Designing a minibinder for the C2 domain of Arabidopsis phospholipase C 4

A binding site built largely from beta strands poses a double chemical problem. Its backbone amides and carbonyls need hydrogen-bond partners in the right geometry, while the greasy and charged side chains around them need suitable neighbours. Our target, the C2 domain of phosphoinositide phospholipase C 4 from Arabidopsis thaliana, offers such a site.

Target sequence: MDASPNGQDFYPKDNSSPKKTLKVKVCMGDGWLLDFKKTHFDSYSPPDFFVRVGIAGAPVDEVMEKTKIEYDTWTPIWNKEFTFPLAVPELALLRVEVHEHDVNEKDDFGGQTCLPVSEIRQGIRAVPLFN

Starting binder sequence: DIEVDLPLFKIPKPKDTEEKRKKMIELMKKFAERARKYYGDKNVKEIIEVIKKLFKVIRESFKNFLNQ

This is the structural model for those sequences.
């Protein structure tokens, strides 16, 4: 039941159509406790971590998303999947940043990195985070 | 289409400076070339803007915000 009076069936080309789709699951994190103990041995309140994850690249592909906060844990488990449709995967960088809730976003304890999307291989891929 | 699962591991803070610099330079060179190749001769101003944004993101990803 097509009610279109124009009868035109082809779509104009546009740059919003994705050439490739990247699905990312931000699984979990670890490694902060050992680093923390060198400087703050007696802390009793583990951090409240969340992850900002997104794409830098061609303007149409730029986006940042975030996970929910995992409260009071040195080993957060987010298990959050994100889908990034990419018009220009060759220019895309995946940004991954770990932040503490209610801490100045310039603080770098959580760590961050970026990864060229064209070099990401399917499967489980450990991501190192740097200050 | 690519599906990837990312466990995240914090690298202990400090012995990463030279490695970060090498990665930053490598990515900047690679993505400047990719931008030129993708856009070709279409629009020089647009190429420059994309390269500037990519360099900013790469620099931010490998430096903390308090230390330039």
């Amino acid at each position: 039941m097509d009610a279109s009076p124009n009868g035109q069936d082809f779509y104009p080309k546009d740059n919003s159509s994705p050439k490739k789709t990247l699905k990312v699951k931000v699984c979990m994190g670890d490694g902060w406790l050992l680093d923390f103990k060198k400087t703050h041995f007696d802390s009793y309140s583990p951090p409240d971590f969340f992850v900002r994850v997104g794409i830098a690249g061609a303007p149409v592909d730029e986006v940042m998303e975030k996970t929910k906060i995992e409260y009071d844990t040195w080993t957060p488990i987010w298990n959050k999947e994100f889908t990034f449709p990419l018009a220009v995967p060759e220019l895309a960088l995946l940004r991954v940043e770990v932040h503490e809730h209610d801490v100045n976003e310039k603080d770098d304890f959580g760590g961050q990195t970026c990864l060229p999307v064209s070099e990401i291989r399917q499967g489980i891929r450990a991501v190192p985070l740097f200050n | 289409d690519i599906e990837v699962d990312l466990p995240l591991f914090k690298i202990p803070k400090p012995k990463d400076t030279e490695e970060k610099r090498k990665k930053m330079i490598e990515l900047m060179k690679k993505f400047a070339e990719r931008a030129r190749k993708y856009y070709g001769d279409k629009n020089v101003k647009e190429i420059i803007e994309v390269i500037k944004k990519l360099f900013k993101v790469i620099r931010e990803s490998f430096k903390n915000f308090l230390n330039q």

The 68-residue binder runs its first strand between two stretches of the target, roughly T21 to D30 and G123 to L129, and hydrogen-bonds to both. Two binder helices cover a nearby surface that includes target L91, L93 and R95.

All structures here are computer models, and the effects on binding are predicted from them, not measured. Each candidate makes one or more replacements in the working design, the best so far, and is compared with it.

1. Q: What does V4Q do in the binder's strand?

A: It is predicted to diminish binding, and the candidate has no reliable pose. V4 rests against target V24, I120 and R125 while its backbone pairs with target K23 and K25. A polar amide probably sits poorly among those mostly greasy neighbours. The starting binder remains the working design.

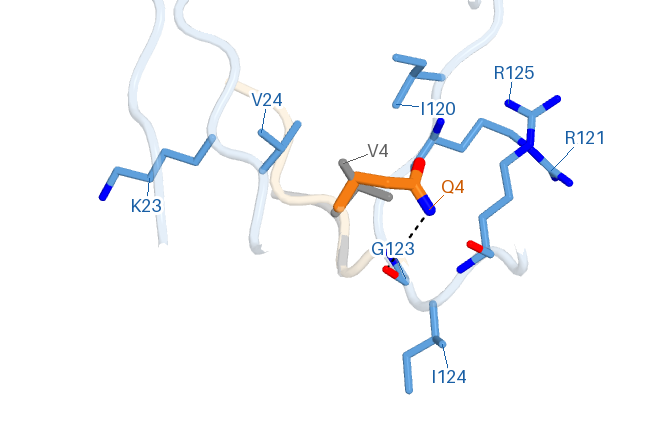
V4Q near target V24, I120 and R125, with the old side chain in gray, the new one in orange and target residues in blue. Only one of the repeated predictions is pictured each time, with dashes for its possible hydrogen bonds; some don't hold up in repeat predictions, and the text doesn't count them.

2. Q: How does L6Q fare, two residues along?

A: The modelled interface deteriorates, again without a trustworthy pose. L6 lies against target V24 and V127. Glutamine is similar in size, so the likely trouble is taking a polar group out of water and placing it between valines. Leucine stays.

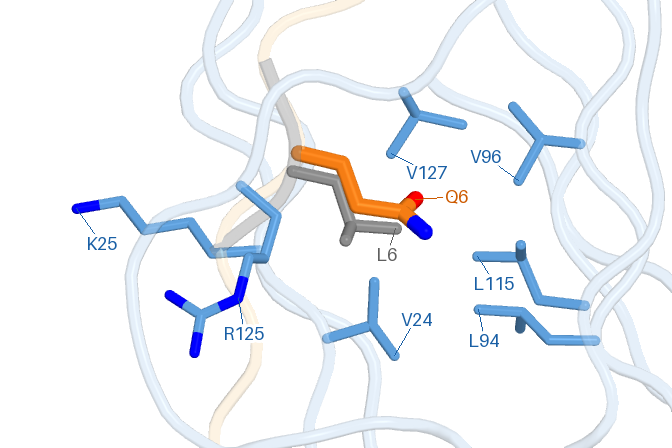
L6Q with target V24, L94, V96, L115 and V127.

3. Q: What comes of K23F and K53R, one in each binder helix?

A: Predicted binding is essentially unchanged. Binder position 23 makes no lasting target contact as either residue. R53 forms a salt bridge with target E62, which lysine only grazed, while binder S61 loses contact with target T113. Exposed salt bridges compete with water, which may explain the lack of benefit. Neither replacement is kept.

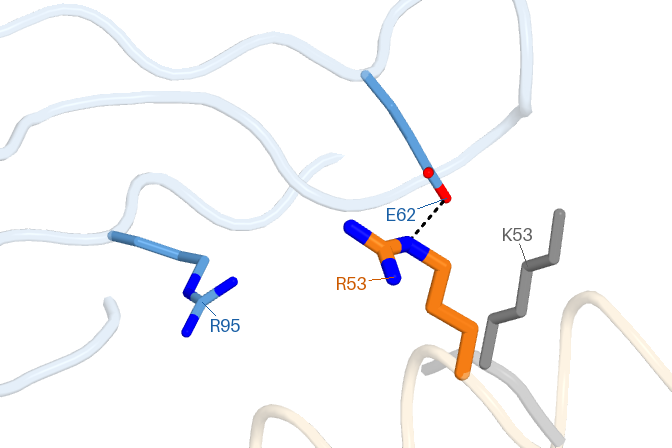
K53R beside target E62 and R95.

4. Q: What happens when V4I is paired with F31M?

A: The candidate is expected to bind about as well as the working design. Isoleucine preserves all of valine's contacts. In the first helix, M31 still reaches target L91 and L93 but gives up A92 and P116. Both hydrophobic swaps seem tolerable together, and neither is adopted.

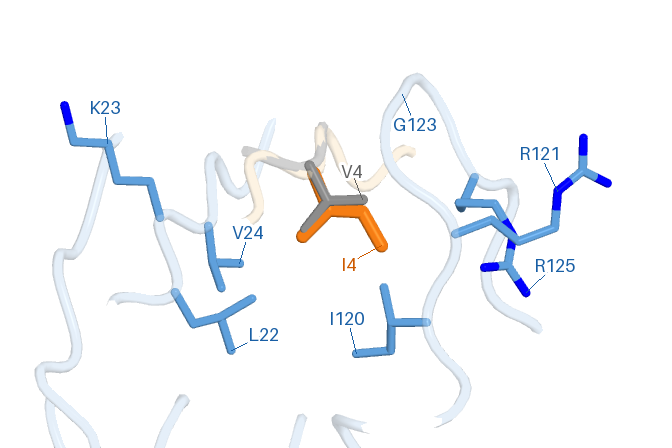
V4I among target L22, V24, I120 and R125.

5. Q: And V4L together with F62R?

A: This is expected to be a weaker binder, and its placement on the target is uncertain. Leucine branches farther from the backbone than valine and may fit differently against target V24 and I120. Arginine puts a charge where F62 leaned on target C114. Either could be responsible, and both are dropped.

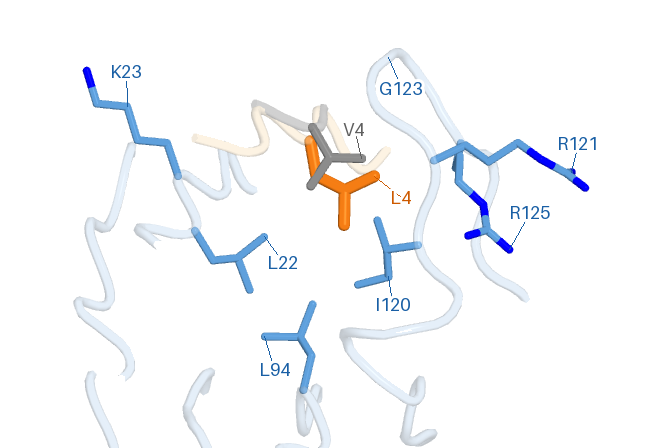
V4L near target L22, L94, I120 and R125.

6. Q: What is the effect of K10P at the end of the strand?

A: Predicted binding is reduced, and no dependable pose emerges. K10 pairs its backbone with target D30, lies along W32 and L129, forms a salt bridge with D35 and hydrogen-bonds to N131. Proline has no charge, reach or backbone NH, so it probably cannot fill this role. Lysine is retained.

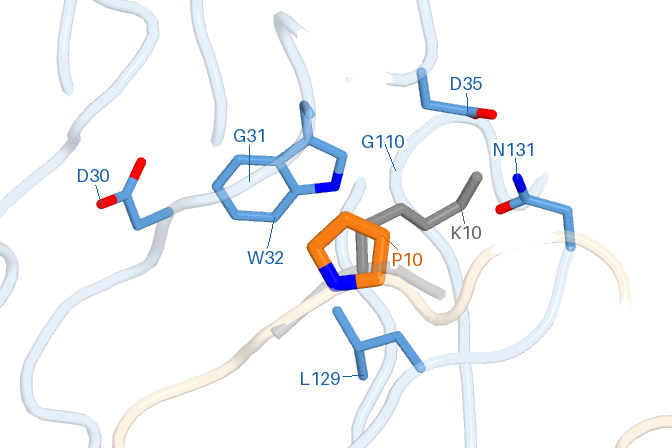
K10P with target D30, W32, D35, L129 and N131.

7. Q: How do P7M and K63P do in combination?

A: The modelled interface improves. M7 keeps proline's contact with target I124 and its backbone bond to V127, trades A126 for M28, and gains a backbone hydrogen bond with R125. That makes chemical sense, since methionine supplies the NH that proline lacks. P63 settles against target C114, whereas lysine only brushed Q112 and N131. The credit cannot be divided, and both replacements enter the working design.

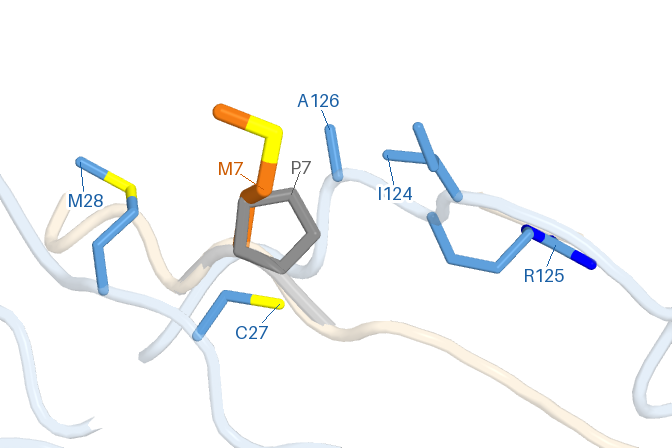
P7M alongside target C27, M28, I124, R125 and A126.

8. Q: What does D1N do at the binder's N terminus?

A: It leaves predicted binding about where it was. D1 touches target T21 and hydrogen-bonds to its backbone, while N1 uses its own backbone to bond to target Q122. The chain end seems able to switch partners at little cost. Aspartate stays.

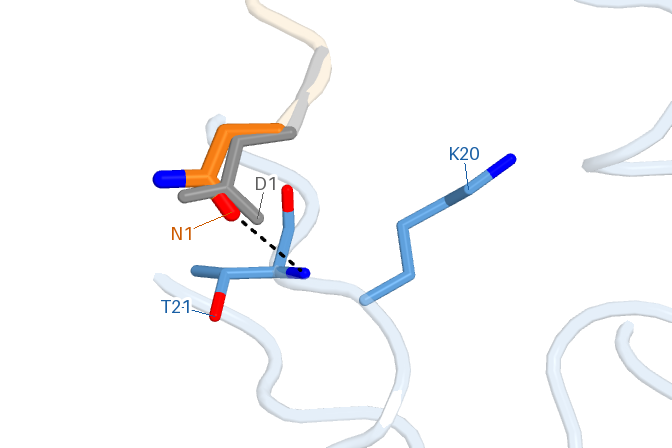
D1N next to target K20 and T21.

9. Q: How does V4I fare with K13E?

A: The pair is predicted to diminish binding. I4 again matches valine's contacts. Binder K13 only skims target F130 and N131, and glutamate only skims target K38. Reversing the charge near the acidic target D35 might be unfavourable, but the contacts offer no clear explanation. The working design stands.

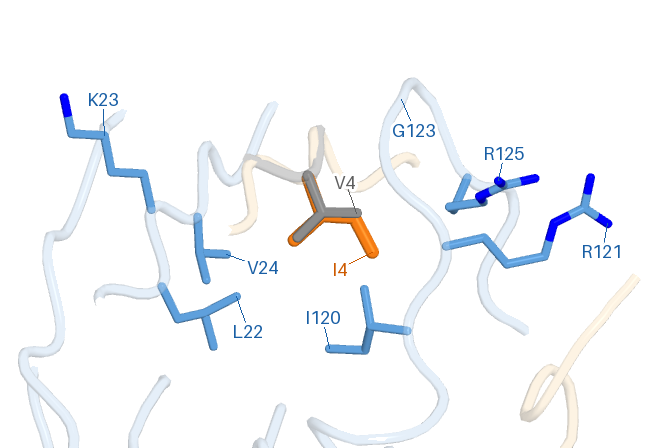
V4I with target K23, V24, I120 and R125.

10. Q: What follows from P14K and P63V, both in binder loops?

A: Predicted binding holds roughly steady. K14 gives up proline's contact with target F130, and V63 leaves target C114, coming only loosely near Q112 and N131. Gains along the binder's strand, such as L6 against target V127, may compensate. Neither proline looks indispensable, though both remain in the working design.

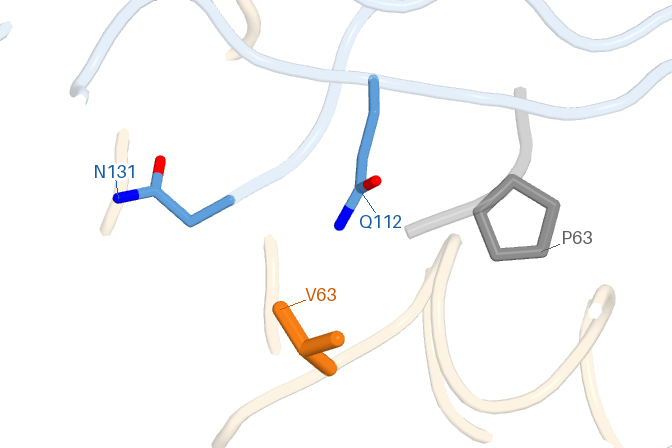
P63V near target Q112 and N131, with the old binder laid onto the new pose.

11. Q: What about Q68R at the C terminus?

A: There is no appreciable change in predicted binding. Q68 sits at the fringe of target R125, and arginine finds no consistent partner. A charge left in solvent would be expected to matter little. The replacement is set aside.

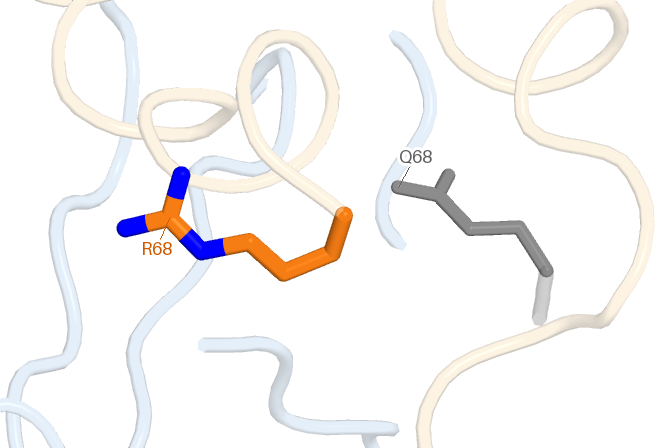
Q68R, with the old binder laid onto the new pose and no target residue close enough to draw.

12. Q: What do the aromatic replacements D1Y and F31W do?

A: The modelled interface is about as good as before, although the pose shifts. Y1 lies against target T21 and K23, and W31 meets target D30 where phenylalanine met L93. The larger rings appear to rearrange contacts without a net gain, so the working design is unchanged.

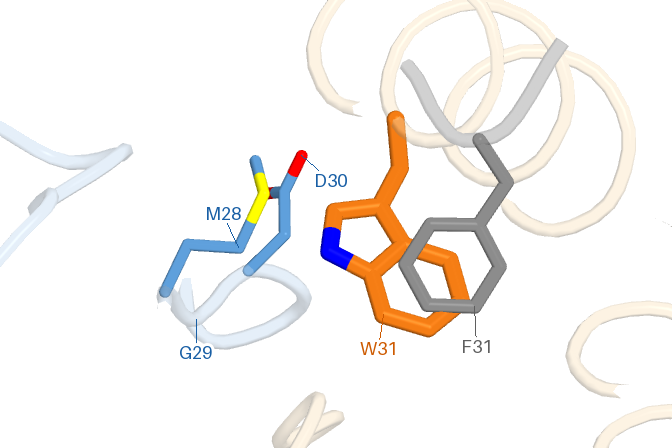
F31W near target M28, G29 and D30, with the old binder laid onto the new pose.

13. Q: What does F9Y, the addition of a hydroxyl, do in the strand?

A: It is predicted to boost binding greatly. Y9 keeps the backbone bonds to target V127 and L129 and the contact with A126, but its ring leaves D30 and now also rests on V127 and P128. Aromatic rings stack well on proline, which may help. Elsewhere, binder M7 gains target C27 and binder Y39 gains target Y11. The hydroxyl has no evident hydrogen-bond partner on the target, so the size of the gain is only partly explained. This becomes the working design.

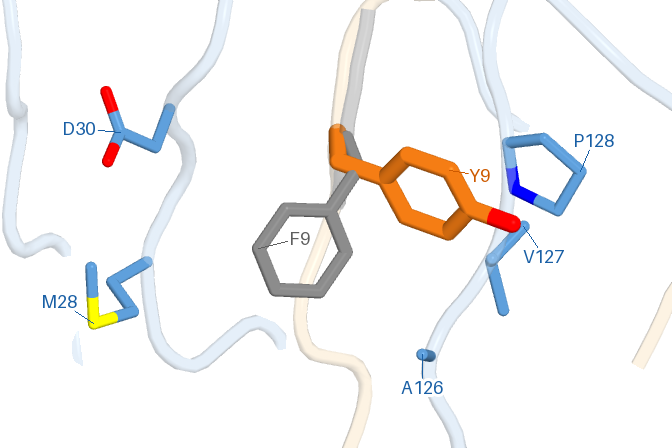
F9Y among target D30, A126, V127 and P128.

14. Q: How does M7I compare with the working design?

A: It is expected to be a much weaker binder. I7 retains the backbone bonds to target R125 and V127 and still touches M28 and I124, but loses C27. Binder Y39 and N43 also lose their hold on target Y11. Backbone pairing alone is apparently not enough here, and methionine's long, unbranched side chain may simply fit better. M7 stays.

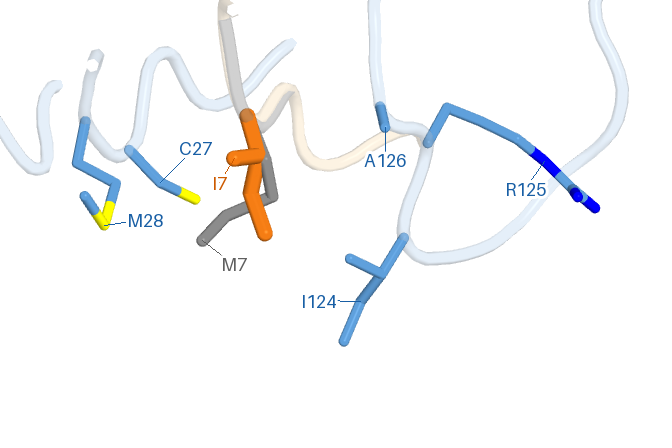
M7I beside target C27, M28, I124 and R125.

15. Q: What happens with K10I?

A: Predicted binding is sharply reduced. I10 preserves the backbone bond to target D30 and hydrophobic contact with W32 and L129. It loses the salt bridge to D35, the hydrogen bond to N131 and the contacts with G110 and G111. Together with K10P, this suggests that the position needs lysine's reach and charged tip. The replacement is discarded.

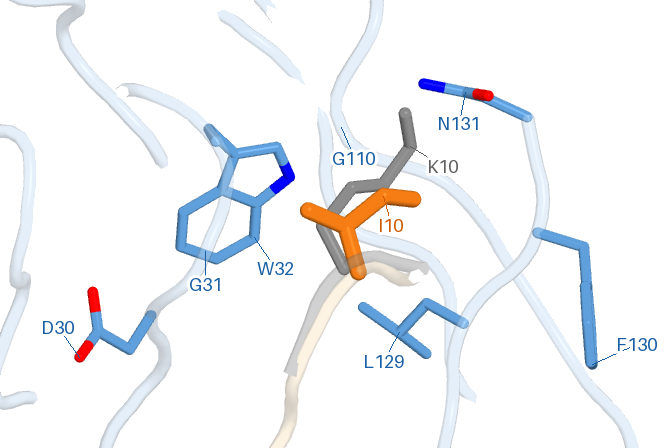
K10I with target G31, W32, L129, F130 and N131.

16. Q: What is the result of combining V4I with E60S?

A: The modelled interface deteriorates. I4 keeps its usual neighbours. S60 maintains a backbone hydrogen bond to target Q112 but loses glutamate's salt bridge with R95. That loss is a plausible cause, though isoleucine is never tested alone and may contribute. Neither is carried forward.

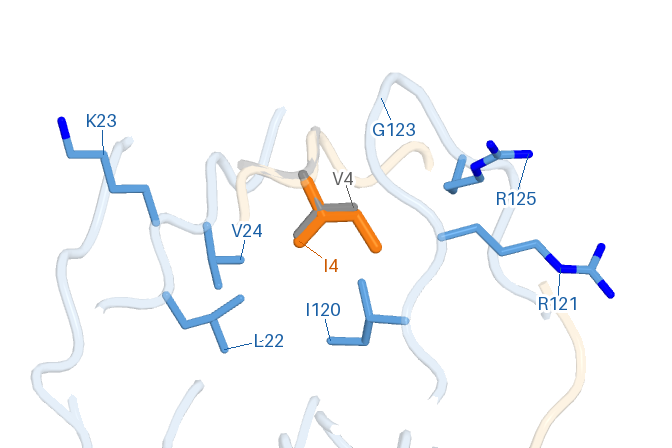
V4I surrounded by target L22, V24, I120 and R125.

17. Q: How do Y38V and S61A fare in the two helices?

A: Together they are predicted to diminish binding substantially. V38 still touches target V88 and L91 and adds E90, but no longer reaches target Y11, which also loses its hydrogen bond to binder N43. A61 keeps target T113 and adds C114. The missing aromatic contact is a likely cause, although the two replacements cannot be separated. The working design is retained.

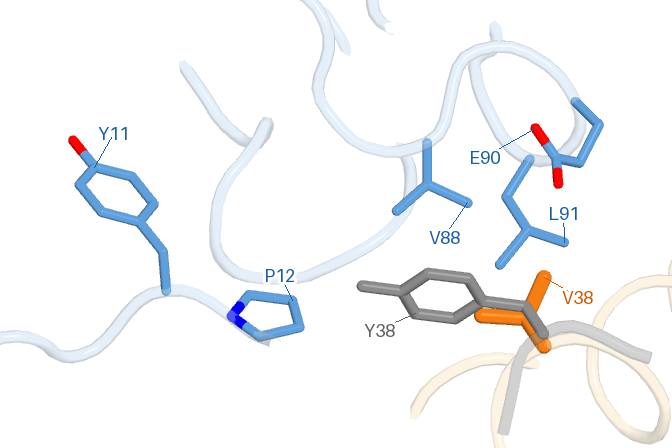
Y38V near target Y11, V88, E90 and L91.

The best design overall is candidate 13, which carries P7M, F9Y and K63P. Its interface is modelled with confidence, and it is expected to be a far stronger binder than the starting design.

Final binder sequence: DIEVDLMLYKIPKPKDTEEKRKKMIELMKKFAERARKYYGDKNVKEIIEVIKKLFKVIRESFPNFLNQ

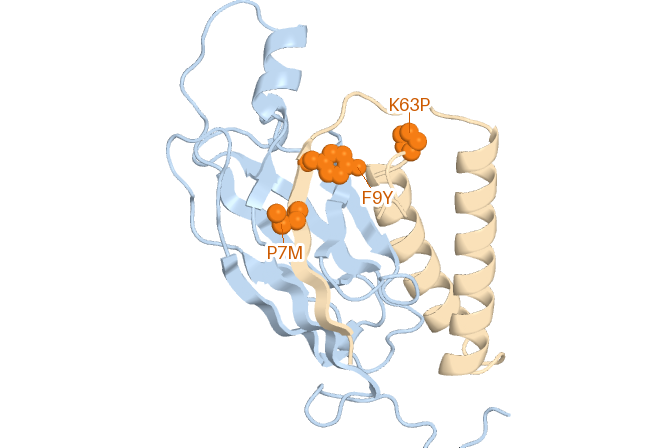
The whole final complex, with the target in pale blue, the binder in pale orange and the side chains that differ from the start as orange spheres.

What does this target want? The predictions favor a binder strand that pairs with the target backbone on both sides, with hydrophobic residues at binder positions 4, 6 and 8. Valine at 4 and leucine at 6 suit the surface around target V24, while L8, never varied, rests on V51, V96 and V127. The preferred residues farther along are methionine at 7 against target C27, M28 and I124, tyrosine at 9 against P128, and lysine at 10 reaching D35 and N131.

On the helices, the predictions support keeping Y38 against target Y11 and E60 opposite target R95, though that evidence comes from paired replacements. The chain ends and binder positions 14, 23, 31, 53 and 63 look more forgiving. The models argue against glutamine at 4 or 6, proline at 10, and isoleucine at 7 or 10, where even a hydrophobic, strand-friendly residue is predicted to be a poor substitute.